# Editing a minibinder against a cyanobacterial Knr4/Smi1-like protein

The target is a Knr4/Smi1-like domain-containing protein from Cyanobacteriota.

Target sequence: MSICNLPEQFKLIFNENHPLSCSDLEIIQLERQQGINLPSTYKDFLKIMGHGAGKFLRGSDCFYQHLSQIQEWAKQLLVENDFPQTLPEDAFVFFMHQGYQFSFFRLSEGDNPPTYSYCEGQEEAYFIKSHDQFSDFLSVEINLYLKSLMLLAS

Starting binder: MSERRRKLLGFEEMGRPEDLEEVVYNLVRFLDSASSSMARSGSSELTPVRQEYFDIYLFQLSQFQ

Computed backbone of the complex, before any changes:
């Protein structure tokens, strides 16, 4: 399922947070620079808000200009914590929050792939499958944003 | 702690919130991750590393009052 078909939650966020799109050319350049073919659902994310969406996802490194850098930072984070695994060869890191937590999907796992995570301080010696699909990751992030607004209003 | 980790924990401008809304947003996201981890492990306590991050968010909250 494309993220442009996600529920009313995106409509609420975009009323207050104008999304800034990546162009088709920018996405093609990213794929060529990284030597990869990105999942179509993730490319839809970039086409909708790849350069930002106001306050949504601020504080995280997940927008176009940071994507190359977080590939390296994820590897550094694992080394610093003596994590016993390395990223899969086909991993693409799409999200890093505050430098202590990152998420990736595997390029071989389809157009709306499962997501995996690592967070400093986790006890597991393996990557956690955090969501069944990338679109589920986005839905959860929307809910966390809305929850933060509700807490401020109280 | 490494130079990168010190930067990410707010000893540099990287990771500094702009306002109270951002601190609360970052804290909500931290707590969701920590809760999931505790539920998976059956623990009732944060690990030492997660406690350090929690303390940083509490400090940031105190700066905005």

Every structure and outcome here is a computed prediction, with no binding measurement behind it.

1. The first variant changes binder arginine 29 to threonine and threonine 47 to asparagine. The modelled interface is about as good as before. Arg29 had a salt bridge to target Glu141 and hydrogen bonds to target Ser60 and the Arg58 backbone, while the short threonine only rests against target His97. Asn47 keeps the hydrogen bond to the target's Gly121 backbone. Arginine's polar network looks dispensable, but the starting binder remains the working design.

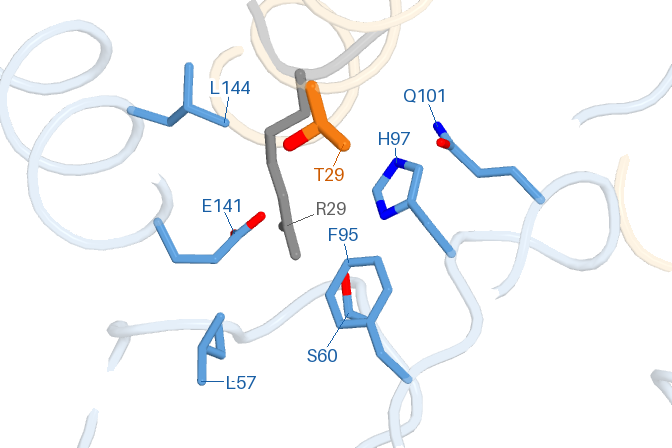
Arginine 29 to threonine near target Ser60, His97 and Glu141, with the old side chain gray, the new one orange and target residues blue. In every panel, a dashed line is a polar contact in that particular model; the text follows the consensus of the predictions, so the two can differ.

2. Changing binder serine 33 to alanine is predicted to be harmless, though no help. Without its hydroxyl, the residue cannot hydrogen-bond to target Gln101 and only grazes it. That bond seems to be worth little, and the edit is not kept.

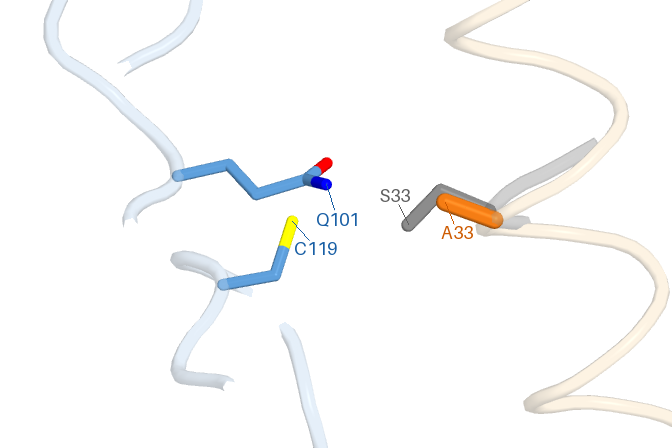
Serine 33 to alanine beside target Gln101 and Cys119.

3. Binder tyrosine 25 to glycine, together with arginine 29 to threonine, brings no predicted change. Tyr25, on the second helix, lay against target Leu57, Arg58, Tyr145 and Ser148, and glycine gives up nearly all of that. New contacts from binder Asn26 to target His97 and Gln98 may compensate. Neither edit is adopted.

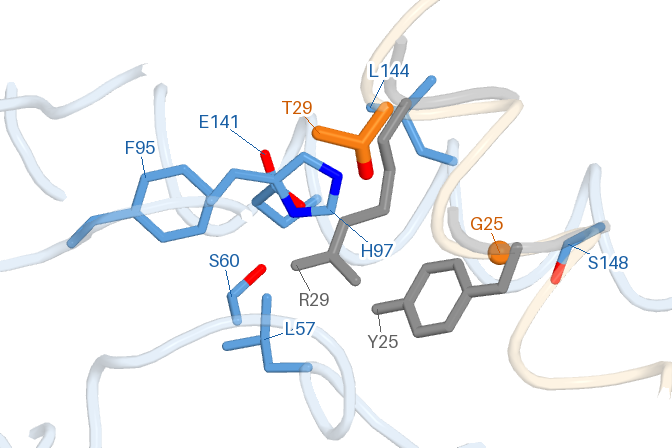
Tyrosine 25 to glycine and arginine 29 to threonine, with target Leu57, His97, Glu141 and Ser148.

4. With binder methionine 14 changed to glutamate and arginine 50 to glutamine, the modelled interface improves. Position 14 sits in a loop and makes no lasting target contact either way. Position 50, on the third helix, shifts from target Cys119 to Gly121. These small changes do not explain the gain or show which edit is responsible. Both enter the working design.

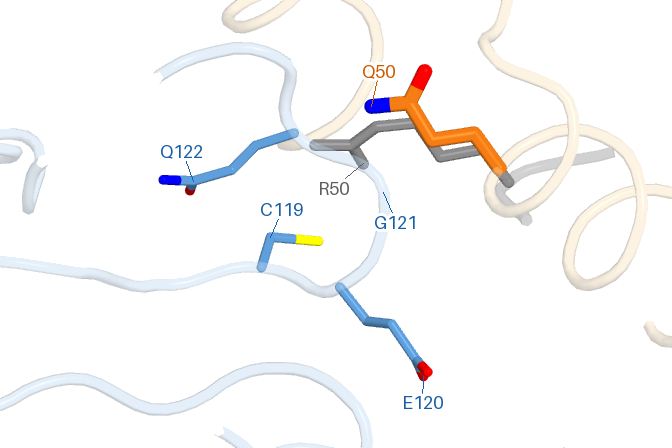
Arginine 50 to glutamine beside target Cys119 through Gln122.

5. Tyrosine 25 to glycine and arginine 29 to threonine return on the updated binder, and the prediction holds level. Again the ring's packing and the arginine's hydrogen bonds disappear, while binder Val24 picks up target Leu151. A residue can evidently touch a lot of target without being essential. The working design stays as it is.

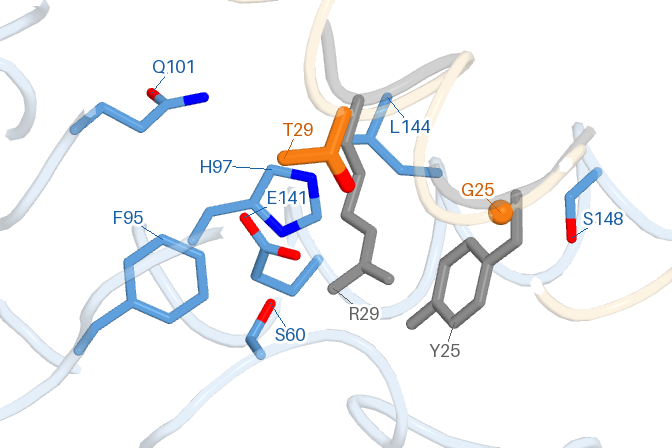
Tyrosine 25 to glycine and arginine 29 to threonine, with target Ser60, His97, Leu144 and Ser148.

6. Binder serine 33 to alanine, also retried, makes no real difference to the prediction. The hydrogen bond to target Gln101 goes, and binder Leu8 gains contact with target Tyr100. Serine stays, although its hydroxyl again appears optional.

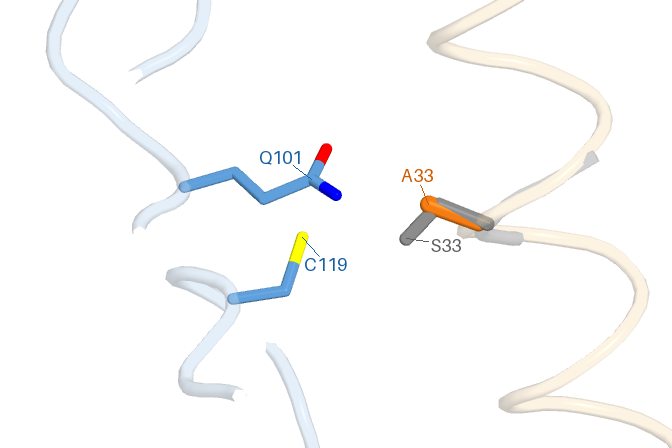
Serine 33 to alanine, with target Gln101 and Cys119.

7. Two binder loop edits, aspartate 19 to tyrosine and threonine 47 to arginine, give a predicted loss. Tyr19 lies against target Arg58 but lacks the charge to keep aspartate's salt bridge. Arg47 hydrogen-bonds to the target backbone at Gly121 and Gln122, yet loses threonine's packing on target Gly121 and Glu123. The missing charge pair is a plausible cause, though either edit could contribute, and both are dropped.

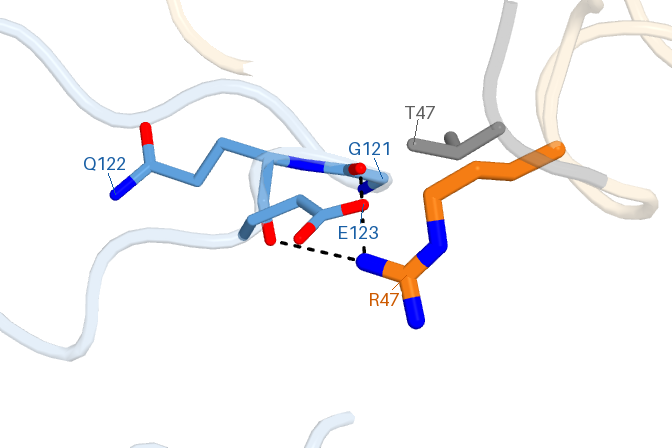
Threonine 47 to arginine beside target Gly121, Gln122 and Glu123.

8. Binder valine 49 to lysine with glutamine 50 to histidine leaves the modelled interface on a par with the working design. Lys49 covers target Glu120 and Gly121 as valine did, and His50 adds a hydrogen bond to the target's Glu120 backbone. The extra bond brings no evident benefit, and the pair is set aside.

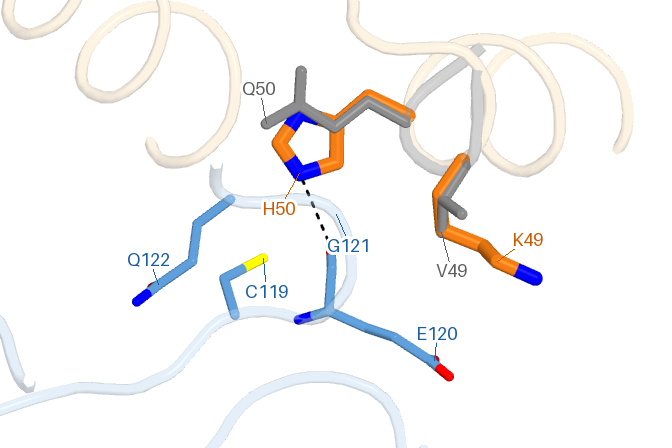
Valine 49 to lysine and glutamine 50 to histidine along target Cys119 through Gln122.

9. Pairing binder glutamate 18 to lysine with valine 49 to lysine yields a predicted gain. Loop position 18 merely brushes the target, at Arg58 before and Gln98 after, and Lys49 keeps valine's contacts. On the binder's first helix, Glu3 now meets target Trp73, and Arg4 meets target Leu77 and Met96. Added positive charge may suit the target's nearby acidic residues, but neither lysine forms a salt bridge or is tested alone. Both are carried forward.

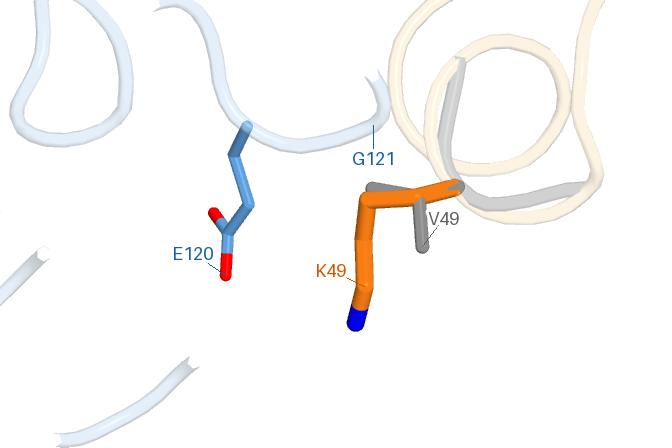
Valine 49 to lysine against target Glu120 and Gly121.

10. Binder serine 33 to alanine plus glutamine 50 to phenylalanine is neutral in the model. The ring settles against target Cys119, Gly121 and Gln122, where glutamine was by now making only glancing contact, and Ala33 again forfeits its bond to target Gln101. More bulk against this target loop shows no clear reward, so neither edit is kept.

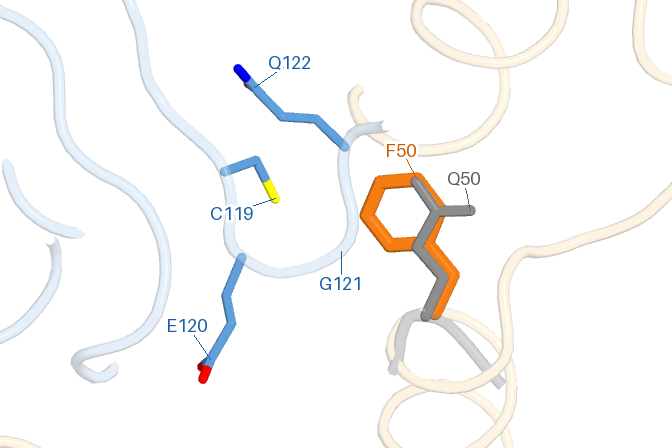
Glutamine 50 to phenylalanine beside target Cys119 through Gln122.

11. When binder glutamate 3 becomes valine and arginine 40 becomes glutamate, the modelled interface deteriorates. Val3 still touches target Trp73. Glu40 gains a hydrogen bond to target Tyr126, but replaces arginine's salt bridge to target Glu124 with one acid beside another. That charge reversal is the likelier culprit, and the variant is discarded.

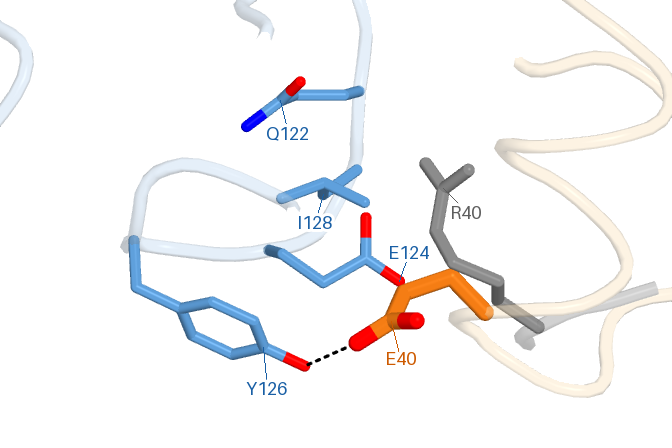
Arginine 40 to glutamate among target Glu124, Tyr126 and Ile128.

12. Binder lysine 7 to arginine with tyrosine 57 to proline produces a large predicted loss. Arg7 preserves the salt bridge to target Asp61 but loses lysine's hydrogen bonds to the neighbouring target backbone. Tyr57 packed against and hydrogen-bonded to target Gln98 and Tyr100, whereas proline makes no lasting contact. Lacking a backbone NH, proline may also disturb the third helix. It is the stronger suspect, but both edits are rejected.

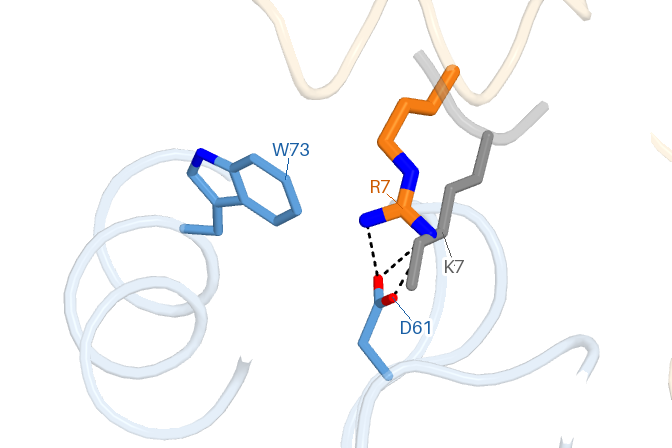
Lysine 7 to arginine near target Asp61 and Trp73, with the old binder laid onto the new pose.

13. On its own, binder tyrosine 53 to isoleucine is predicted to be helpful. Isoleucine keeps the packing on target Tyr100 and gives up all contact with target Glu120, including a hydrogen bond. Meanwhile binder Glu3 bonds to target Gln69, and binder Lys7 lies against target Trp73 and Gln98. A compact hydrophobic side chain may fit better beside the target's ring and let the first helix adjust. Ile53 joins the working design.

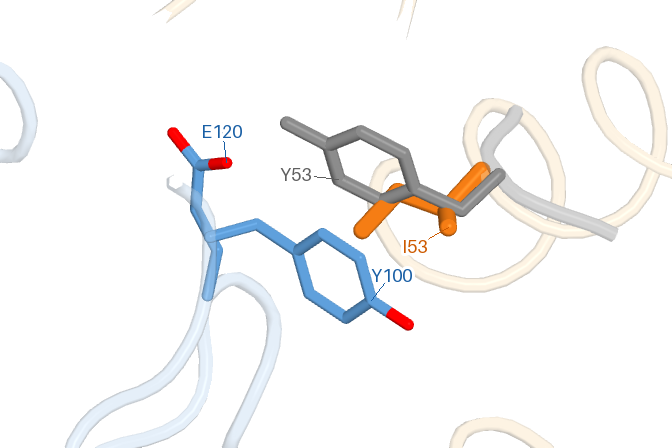
Tyrosine 53 to isoleucine next to target Tyr100 and Glu120.

14. Changing binder arginine 5 to lysine and arginine 40 to asparagine is predicted to be harmful. Arg5 bridged target Glu80 and Glu120, while lysine holds only Glu120 of that pair. The shorter, uncharged Asn40 hardly reaches target Glu124 and leaves target Ile128. Each edit removes a charge pair, so either could matter, and both arginines stay.

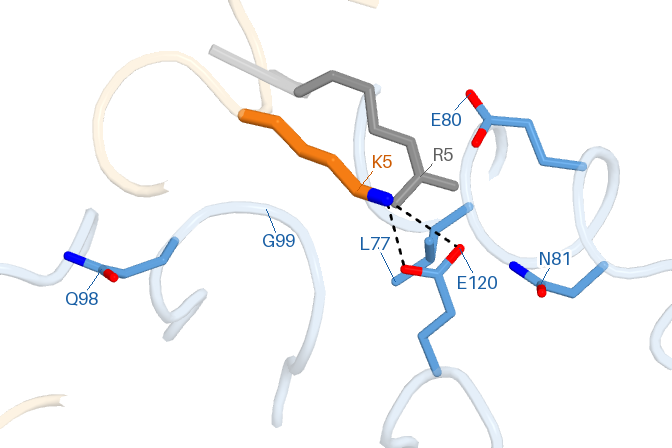
Arginine 5 to lysine near target Glu80, Gly99 and Glu120.

15. The modelled interface deteriorates sharply with binder lysine 7 to glutamate and arginine 40 to serine. Glu7 loses the salt bridge to target Asp61 and the packing on target Trp73 and Gln98, plausibly because the two acids repel. Ser40 manages a hydrogen bond to target Glu124, but no salt bridge. Losing positive charge at two acidic sites could account for the size of the drop. Neither edit survives.

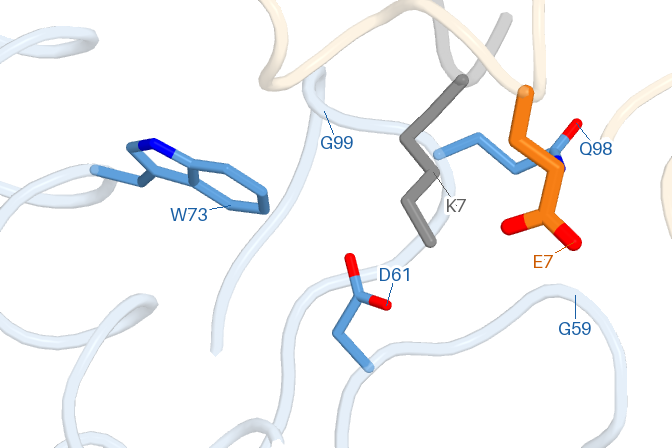
Lysine 7 to glutamate near target Asp61, Trp73 and Gln98.

16. A predicted loss follows binder asparagine 26 to glutamine and serine 33 to valine. Gln26 retains most of asparagine's contacts with target His97 and Gln98, but the backbone hydrogen bond to His97 goes. Val33 trades the bond to target Gln101 for packing there and on target Cys119. Alanine lost that same bond harmlessly, so valine's branched bulk or the longer glutamine is a better guess. The working design is unchanged.

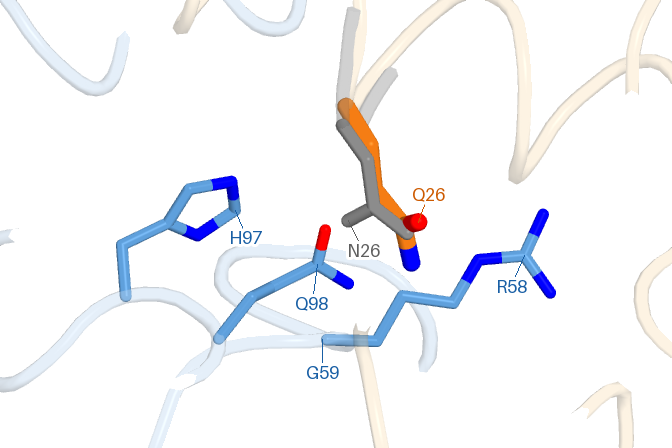
Asparagine 26 to glutamine beside target His97 and Gln98.

17. Binder tyrosine 25 to leucine with arginine 40 to aspartate also comes out as a predicted loss. Leucine still meets target Tyr145 and Ser148 but lets go of target Phe56 and Leu57. Asp40 puts a negative charge close to target Glu124. Since earlier designs tolerated even glycine at 25, suspicion falls mainly on the aspartate, and the variant is dropped.

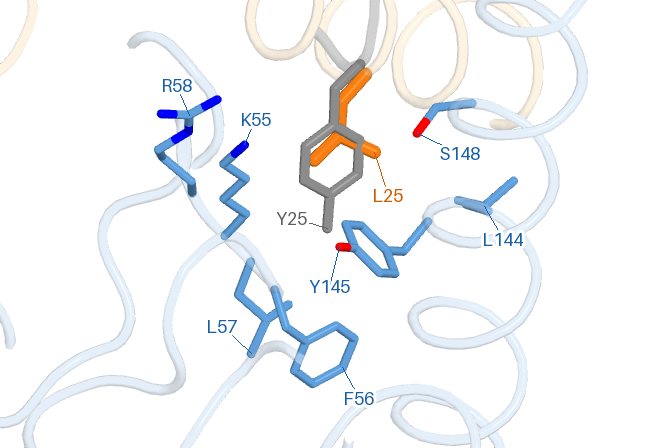
Tyrosine 25 to leucine among target Phe56, Leu57, Tyr145 and Ser148.

The best design is variant 13, whose modelled interface is confident and greatly improved over the start. It carries methionine 14 to glutamate, glutamate 18 to lysine, valine 49 to lysine, arginine 50 to glutamine and tyrosine 53 to isoleucine.

Final binder: MSERRRKLLGFEEEGRPKDLEEVVYNLVRFLDSASSSMARSGSSELTPKQQEIFDIYLFQLSQFQ

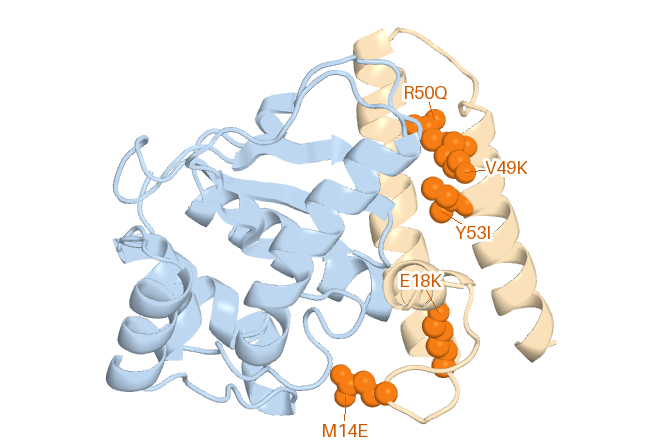
The whole final complex, target pale blue and binder pale orange, with side chains that differ from the start as orange spheres.

The predictions favor long, positively charged side chains opposite this target's acids: binder Arg40 at target Glu124, Lys7 at target Asp61, and Arg4 and Arg5 at target Glu80, with Arg5 also reaching target Glu120. Every variant replacing Arg40 fares worse, though always with a second edit. Target Arg58 appears to prefer the opposite charge, supplied by binder Asp19 and Glu22.

Around target Tyr100, the models favor a compact hydrophobic residue at binder position 53, the only gain traced to a single edit, and support keeping Tyr57. Binder Leu20, Val24 and Val28 pack along the target helix from Leu144 to Leu152, though their importance is untested. Binder positions 25, 29 and 50 seem forgiving, and 33 accepts serine or alanine.

The predictions argue against acidic residues at binder positions 7 and 40, short side chains at 40, proline at 57 and, less certainly, combining larger residues at 26 and 33.